# Side-chain edits in a minibinder against an archaeal PqqD family protein

Target, a PqqD family protein from Archaea: MELEKLYKKGNVARAEDGSLLLVNDDKVAYSVNEVVIMIWDVCNGISFKELVNVIASSSGEDTAQLKPALEGLINEMVEAKLIEIR

Starting minibinder: NFKKIHVHLKMSDEEEKELFEAIKSNDKEKIKELVEEFLKSDPVGKLILFFILYNFKKKFLEEGEYELAEEVEKIIKELVEEVIEERQKQQ

Computed backbone of the complex, before any changes:
């Protein structure tokens, strides 16, 4: 995964209660928070390695803990058809 | 062969300090200027700014500066709204 490139799929919406949704191309909606929206939106050819580096440097979080958490999130979004790995 | 300008976007320590001080002083015009100037330079700039602002909010909350934390939260929400609006325009 580290050098593979990430591409966002689907679109963003708000539910009637104001909560944030990502909706895949099959029209399946997933409830998400703000940080997931922000991560999803930058996925336009960025590699996983680059994404980890950007988040680590800007957040100050330890890469040893960040990397597995981000990998888990990206894998979930791939399964939800919200990110494609190319 | 061509020259490629390598933009290695991060917010420098000096830029981060300027933004932090502008927020502490409630200088709305300076905040807007710094945010807009930073975002012009990189498509990932919104993500970088999001995490910097999140850290400012966390720091203010830890210090008991709840009004400042609320002002930072407003900036974060505006940034998220920009992302949502931009994606919806591209439908």
């Amino acid at each position: 995964m580290e050098l593979e490139k990430l591409y966002k799929k689907g679109n963003v919406a708000r539910a009637e209660d104001g909560s944030l949704l990502l909706v895949n191309d099959d029209k399946v909606a997933y409830s998400v928070n703000e940080v997931v929206i922000m991560i999803w939106d930058v996925c336009n050819g960025i590699s996983f390695k680059e994404l980890v580096n950007v988040i680590a440097s800007s957040s100050g979080e330890d890469t040893a803990q960040l990397k597995p958490a981000l990998e888990g999130l990206i894998n979930e979004m791939v399964e939800a058809k919200l990110i494609e790995i190319r | 062969n061509f020259k490629k300008i390598h933009v290695h976007l991060k917010m420098s320590d000096e830029e981060e300090k300027e933004l932090f001080e502008a927020i502490k002083s409630n200088d709305k015009e300076k905040i807007k200027e710094l945010v807009e100037e930073f975002l012009k330079s990189d498509p990932v700039g919104k993500l970088i700014l999001f995490f910097i602002l999140y850290n400012f909010k966390k720091k203010f909350l830890e210090e008991g500066e709840y009004e400042l934390a609320e002002e930072v939260e407003k900036i974060i929400k505006e940034l998220v709204e920009e992302v949502i609006e931009e994606r919806q325009k591209q439908q």

Every structure and binding outcome here is a prediction, with no measured affinity behind it.

## Mutant 1: Leu47Ala, Glu73Gly, Gln91Ser

The starting design is the first baseline. Its Leu47, in helix 4, rests against target Met38, Ile39 and Val42. Binder Glu73, in helix 5, lies near the like-charged target Glu34, and the terminal Gln91 touches target Asn11.

Predicted affinity decreases sharply. Ala47 reaches only target Val42, Gly73 has no steady partner, Ser91 grazes target Asn11, and the binder shifts position. Lost hydrophobic bulk at 47 is a plausible cause, though the edits are not separated.

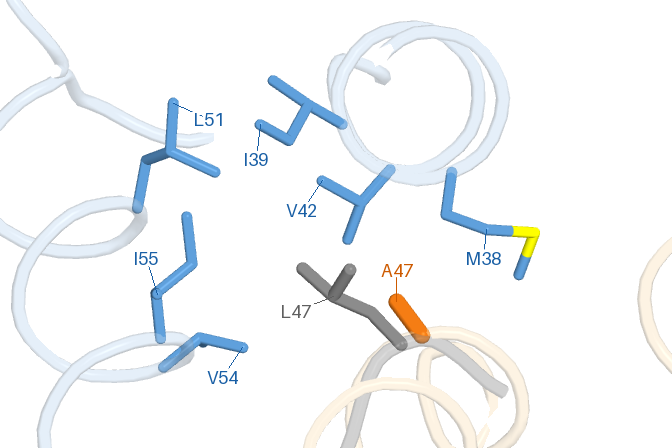
Leu47Ala beside target Met38, Ile39 and Val42, with the old side chain gray, the new one orange and target residues blue. Each close-up shows one of several predicted models, with close polar atoms joined by dashes; the description keeps to bonds found in a majority of the models.

## Mutant 2: Val44Asp, Ile48Leu

In binder helix 4, Val44 touches target Val42, while Ile48 meets target Val54 and Ser58.

Computed binding goes down. Both replacements keep those partners, but binder Phe51 loses target Val35. Placing a carboxylate against a nonpolar valine may cost hydration with little in return.

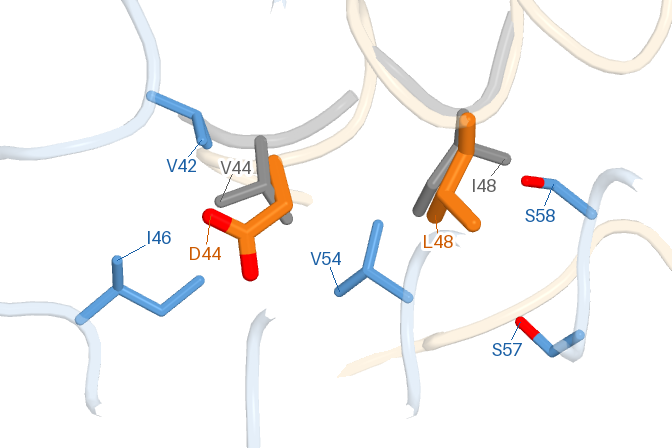
Val44Asp and Ile48Leu with target Val42, Val54 and Ser58.

## Mutant 3: Phe50Tyr, Glu81Asp, Ile84Arg

Binder Phe50 lies across target Glu34, Val35 and Met38. On helix 5, Glu81 forms a salt bridge with target Arg14, and Ile84 contacts target Val12.

The combination is predicted to be very damaging. Asp81 preserves the bridge, but Tyr50 loses target Glu34, and Arg84, still against target Val12, brings positive charge near target Arg14. That repulsion and the added hydroxyl are both suspects.

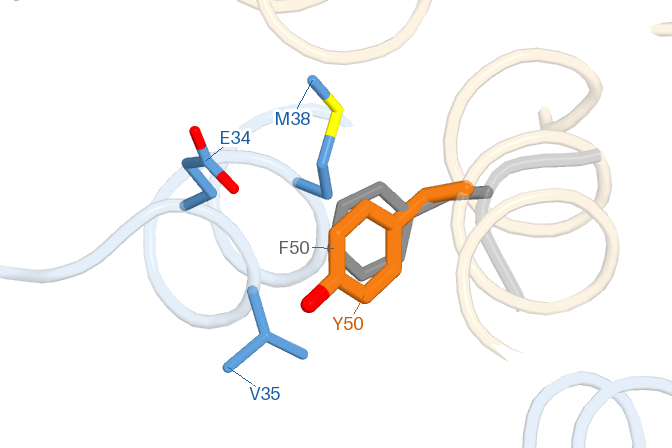
Phe50Tyr with target Glu34, Val35 and Met38.

## Mutant 4: Lys77Leu, Val80Ile, Val83Ile

All three sit in binder helix 5. Lys77 pairs with target Glu34, Val80 touches target Glu34 and Met38, and Val83 touches target Met38 and Asp41.

Predicted affinity stays about level, and the baseline is retained. Leu77 trades the salt bridge for nonpolar contact. Both isoleucines reach target Ile37, and Ile80 adds target Leu20, but binder Ile48 loses target Val54 and Ser58. Gains and losses may cancel.

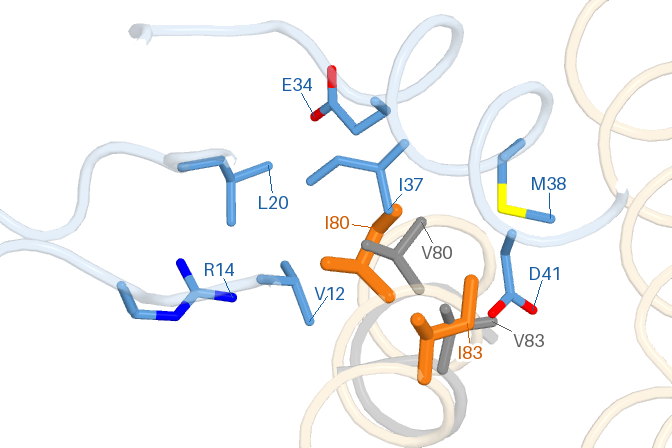
Val80Ile and Val83Ile with target Leu20, Glu34, Ile37, Met38 and Asp41.

## Mutant 5: Glu73Gln, Lys77Met

Both binder residues face target Glu34, Glu73 as a like charge and Lys77 as a salt-bridge partner.

Predicted affinity increases, and this mutant becomes the baseline. Gln73 hydrogen-bonds to target Glu34, while Met77 lies against that residue and target Leu20. Together, the edits probably relieve repulsion and add enough nonpolar contact to make the salt bridge dispensable.

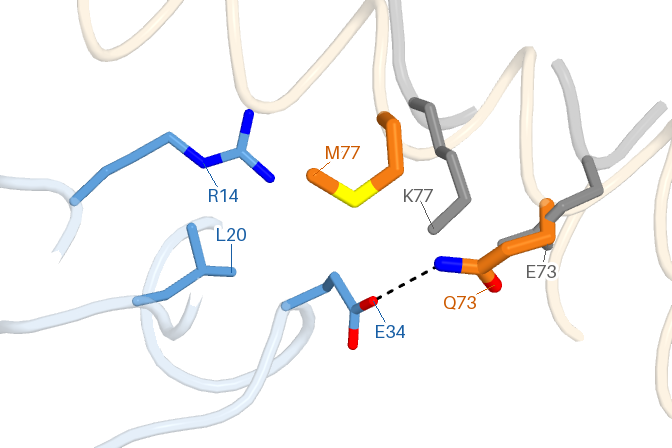
Glu73Gln and Lys77Met with target Arg14, Leu20 and Glu34.

## Mutant 6: Phe50Tyr, Val83Gln

Binder Phe50 covers target Glu34, Val35 and Met38, and Val83 now meets target Ile37, Met38 and Asp41.

Computed binding goes down steeply. Gln83 gains a hydrogen bond to target Asp41 but leaves Ile37 and Met38. Tyr50 also leaves target Met38, and binder Gln73 loses its hydrogen bond. The new polar contact seems poor compensation for uncovering a hydrophobic patch.

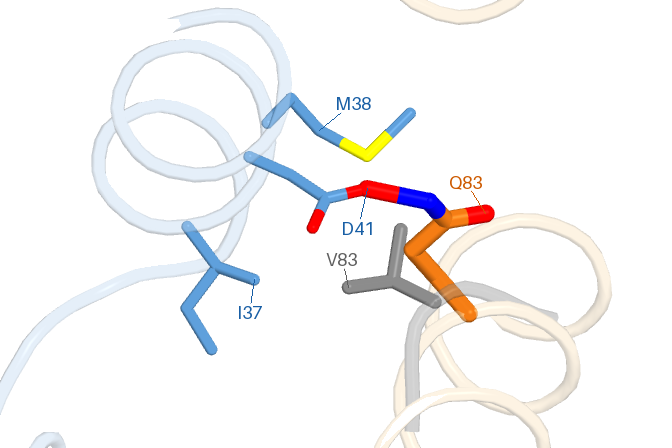
Val83Gln with target Ile37, Met38 and Asp41.

## Mutant 7: Pro43His, Glu81Phe, Arg87Tyr

Binder Pro43, in a loop, touches target Asp41 and Val42, and Glu81 pairs with target Arg14. Arg87, in helix 5, lies against target Val12, Trp40 and the like-charged Lys8, and hydrogen-bonds to target Asn11 and the Gly10 backbone.

These edits are predicted to be harmful. His43 adds a hydrogen bond to target Asp41, and Tyr87 keeps the arginine's partners. Phe81 touches target Arg14 but cannot pair with its charge, which may outweigh the gains.

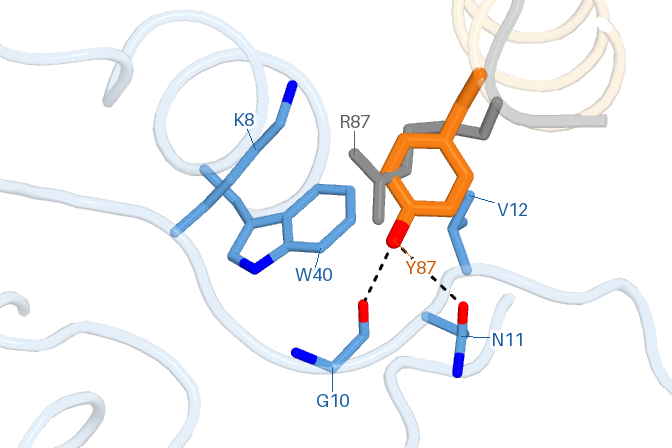
Arg87Tyr with target Lys8, Gly10, Asn11, Val12 and Trp40.

## Mutant 8: Phe50Met, Ile84Trp, Gln91Asp

Binder Phe50 sits on target Glu34, Val35 and Met38, Ile84 meets target Val12 and Arg14, and Gln91 just brushes target Asn11.

A large decrease in predicted affinity follows. Met50 keeps the same neighbours, Trp84 spreads to target Ala13 and Leu20, and Asp91 makes no lasting contact. Binder Pro43 and Phe51 lose some contacts. Methionine may fit less snugly than a flat ring, or tryptophan may be too bulky.

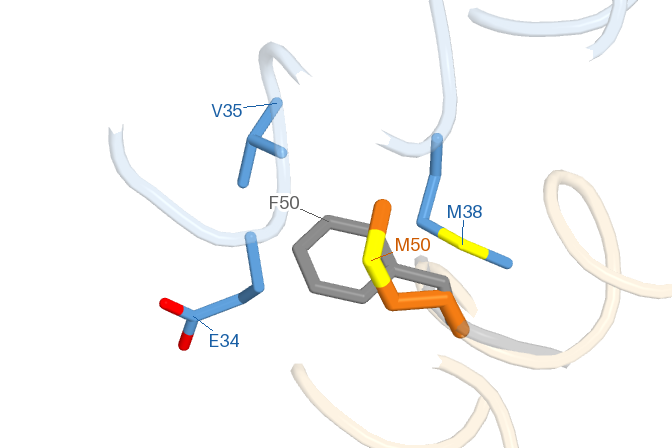
Phe50Met with target Glu34, Val35 and Met38.

## Mutant 9: Asn55Tyr, Gln73Glu, Leu79Met

Binder Asn55, in helix 4, hydrogen-bonds to the backbone of target Ser59. Gln73 hydrogen-bonds to target Glu34, and Leu79 touches target Met38.

The set is predicted to be strongly damaging. Tyr55 and Met79 hardly reach their former partners, and Glu73 again puts acid beside acid. Lost hydrogen bonds and renewed repulsion are likely contributors.

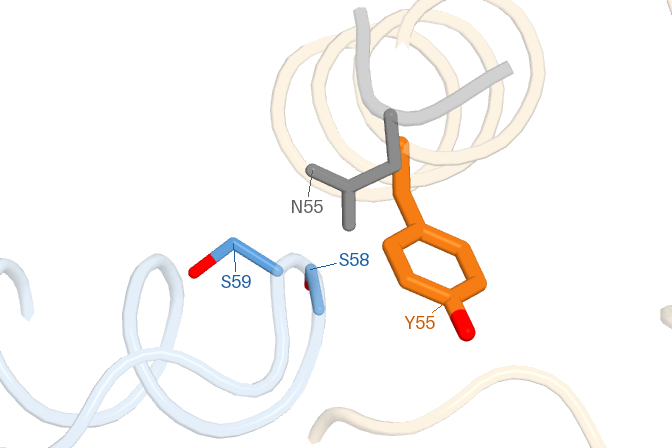
Asn55Tyr with target Ser58 and Ser59.

## Mutant 10: Val80Leu, Gln91Arg

Binder Val80 contacts target Leu20 and Glu34, while Gln91 only skims target Asn11.

Computed binding goes down markedly. Arg91 remains peripheral. Leu80 adds target Ile37, but binder Ile76 and Met77 lose target Glu34, and binder Lys46 loses target Met38. Since isoleucine at 80 was tolerated in mutant 4, leucine's branching may be the difficulty more than its size.

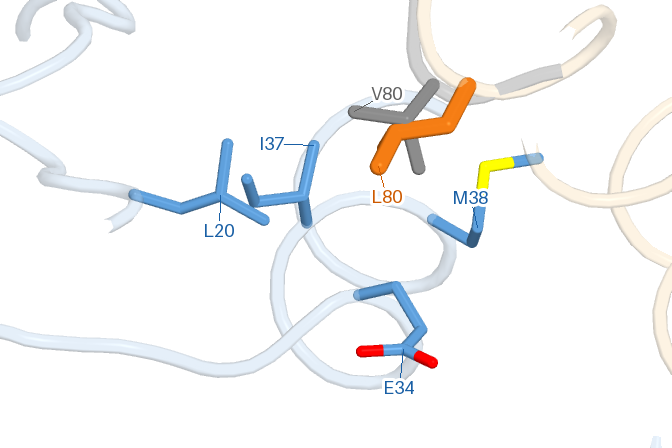
Val80Leu with target Leu20, Glu34, Ile37 and Met38.

## Mutant 11: Ser41Asp, Ile48Val, Glu81Asp

Binder Ser41, in a loop, has no steady target contact. Ile48 touches target Ser58, and Glu81 pairs with target Arg14.

The edits are predicted to be advantageous, and all enter the baseline. The binder's new Asp41 stays clear of the target, Val48 and Asp81 keep their partners, and binder Pro43 loses its contacts. These contacts do not explain the gain. Glu81Asp also appeared in mutant 3, which suggests that the other edits drove that decline.

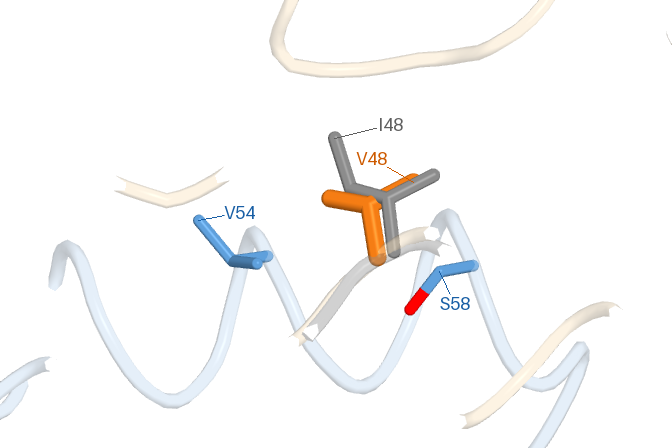
Ile48Val with target Val54 and Ser58.

## Mutant 12: Phe51Met, Val83Phe, Gln91Asn

Binder Phe51, in helix 4, spans target Val35, Ile55, Ser58 and Ser59. Val83 meets target Ile37, Met38 and Asp41, and Gln91 grazes target Asn11.

Predicted affinity decreases greatly. Asn91 hydrogen-bonds to target Asn11, but Met51 retains only target Ile55 and Ser58, and Phe83 only target Asp41. Position 51 may need a broad ring, whereas a ring at 83 appears not to fit.

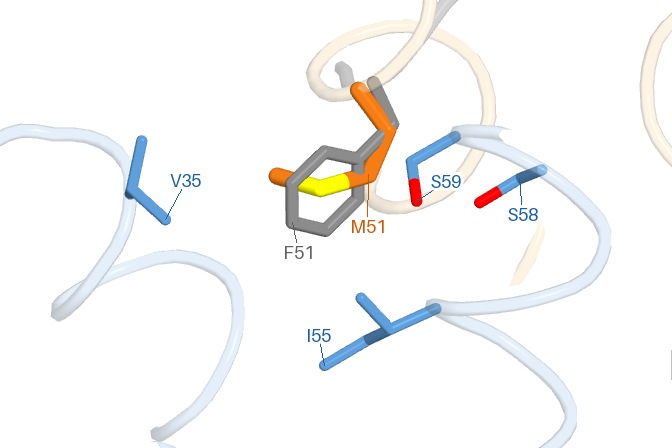
Phe51Met with target Val35, Ile55, Ser58 and Ser59.

## Mutant 13: Asn1Glu, Val44Ile

The binder's Asn1 has no stable contact with the target. Val44 touches target Val42 and Val54.

Computed binding goes down. Glu1 also finds no partner, and Ile44 keeps only target Val54. Binder Val83 loses target Ile37, while binder Glu86 approaches the like-charged target Asp41. The extra carbon at 44 may disturb a close fit, although an indirect effect of Glu1 is possible.

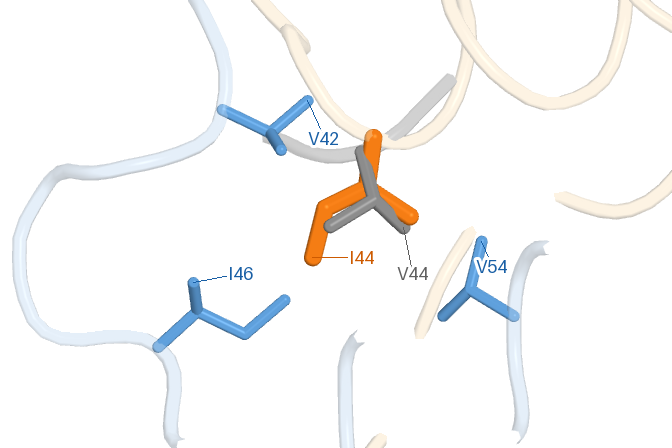
Val44Ile with target Val42, Ile46 and Val54.

## Mutant 14: Leu47Tyr, Met77Asp, Gln91Tyr

Binder Leu47 nestles among target Met38, Ile39, Val42 and Val54. Met77 contacts target Leu20 and Glu34, and Gln91 brushes target Asn11.

This mutant is predicted to be very harmful to binding. Tyr47 hydrogen-bonds to target Asp41 but abandons Ile39 and Val54. Asp77 sets a negative charge near target Glu34, and Tyr91 has no steady partner. Poorer burial and repulsion could both contribute.

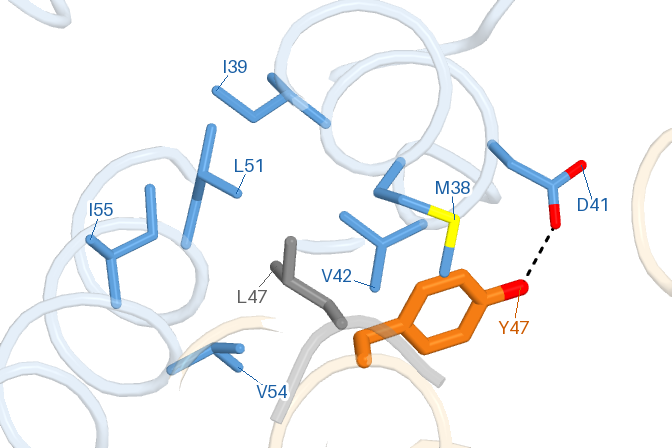
Leu47Tyr with target Met38, Ile39, Asp41, Val42 and Val54.

## Mutant 15: Asn55Val, Arg87Met

Binder Asn55 and Arg87 hydrogen-bond to the target backbone, at Ser59 and Gly10 respectively. Arg87 also touches target Lys8, Asn11, Val12 and Trp40.

Predicted affinity decreases. Val55 still touches target Ser59, and Met87 keeps target Lys8, Val12 and Trp40, but neither side chain can donate a hydrogen bond. Those bonds seem worth more than relief from the like charge of target Lys8.

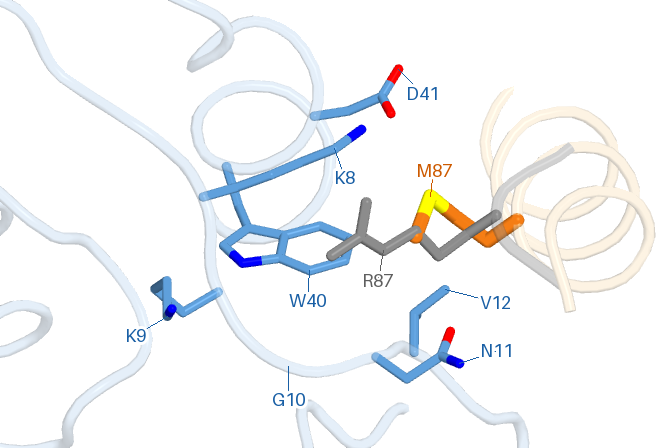
Arg87Met with target Lys8, Gly10, Asn11, Val12 and Trp40.

## Mutant 16: Lys46Met, Leu47Phe, Val80Ala

Binder Lys46 leans on target Met38, Leu47 meets target Met38, Ile39, Val42 and Val54, and Val80 meets target Leu20 and Glu34.

Computed binding goes down by a wide margin. Phe47 extends to target Leu51 and Ile55, yet Met46 and Ala80 scarcely reach the target, and binder Val44 and Val48 lose contacts. The ring may displace its neighbours, while alanine probably leaves a gap.

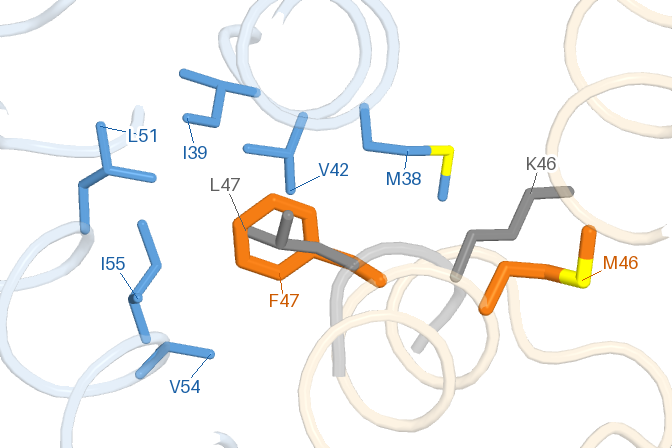
Leu47Phe and Lys46Met with target Met38, Ile39, Val42, Leu51, Val54 and Ile55.

## The best design and what the target favors

Mutant 11 is the best design, with a confidently modelled interface and far higher predicted affinity than the start. It carries Ser41Asp, Ile48Val, Glu73Gln, Lys77Met and Glu81Asp.

Final sequence: NFKKIHVHLKMSDEEEKELFEAIKSNDKEKIKELVEEFLKDDPVGKLVLFFILYNFKKKFLEEGEYELAEEVQKIIMELVDEVIEERQKQQ

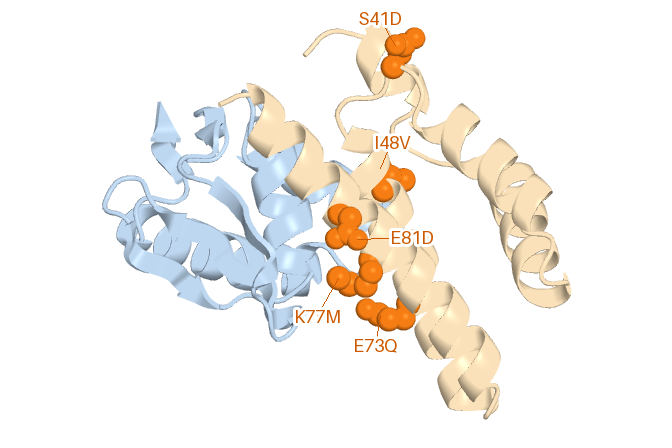
The whole final complex, with the target pale blue, the binder pale orange and side chains that differ from the start as orange spheres.

Because edits came in groups, preferences at single positions are inferences. The predictions favor a closely fitted hydrophobic face on binder helix 4: Val44 and Leu47 against the target patch around Ile39, Val42 and Val54, and phenylalanines at 50 and 51 over target Val35, Met38 and Ile55. On helix 5 they favor valine or isoleucine at 80 and 83, and Ile84 against target Val12.

Around this core, they favor an uncharged pair, Gln73 and Met77, beside target Glu34, and an acid at binder 81, aspartate in the best design, opposite target Arg14. Binder Asn55 and Arg87 supply hydrogen bonds to the target backbone.

The predictions disfavor acids facing target Glu34, a positive charge at binder 84, polar groups in the hydrophobic core, and shrinking core residues to alanine. They also warn against adding bulk merely to reach more of the target, since the new contacts often come with losses elsewhere.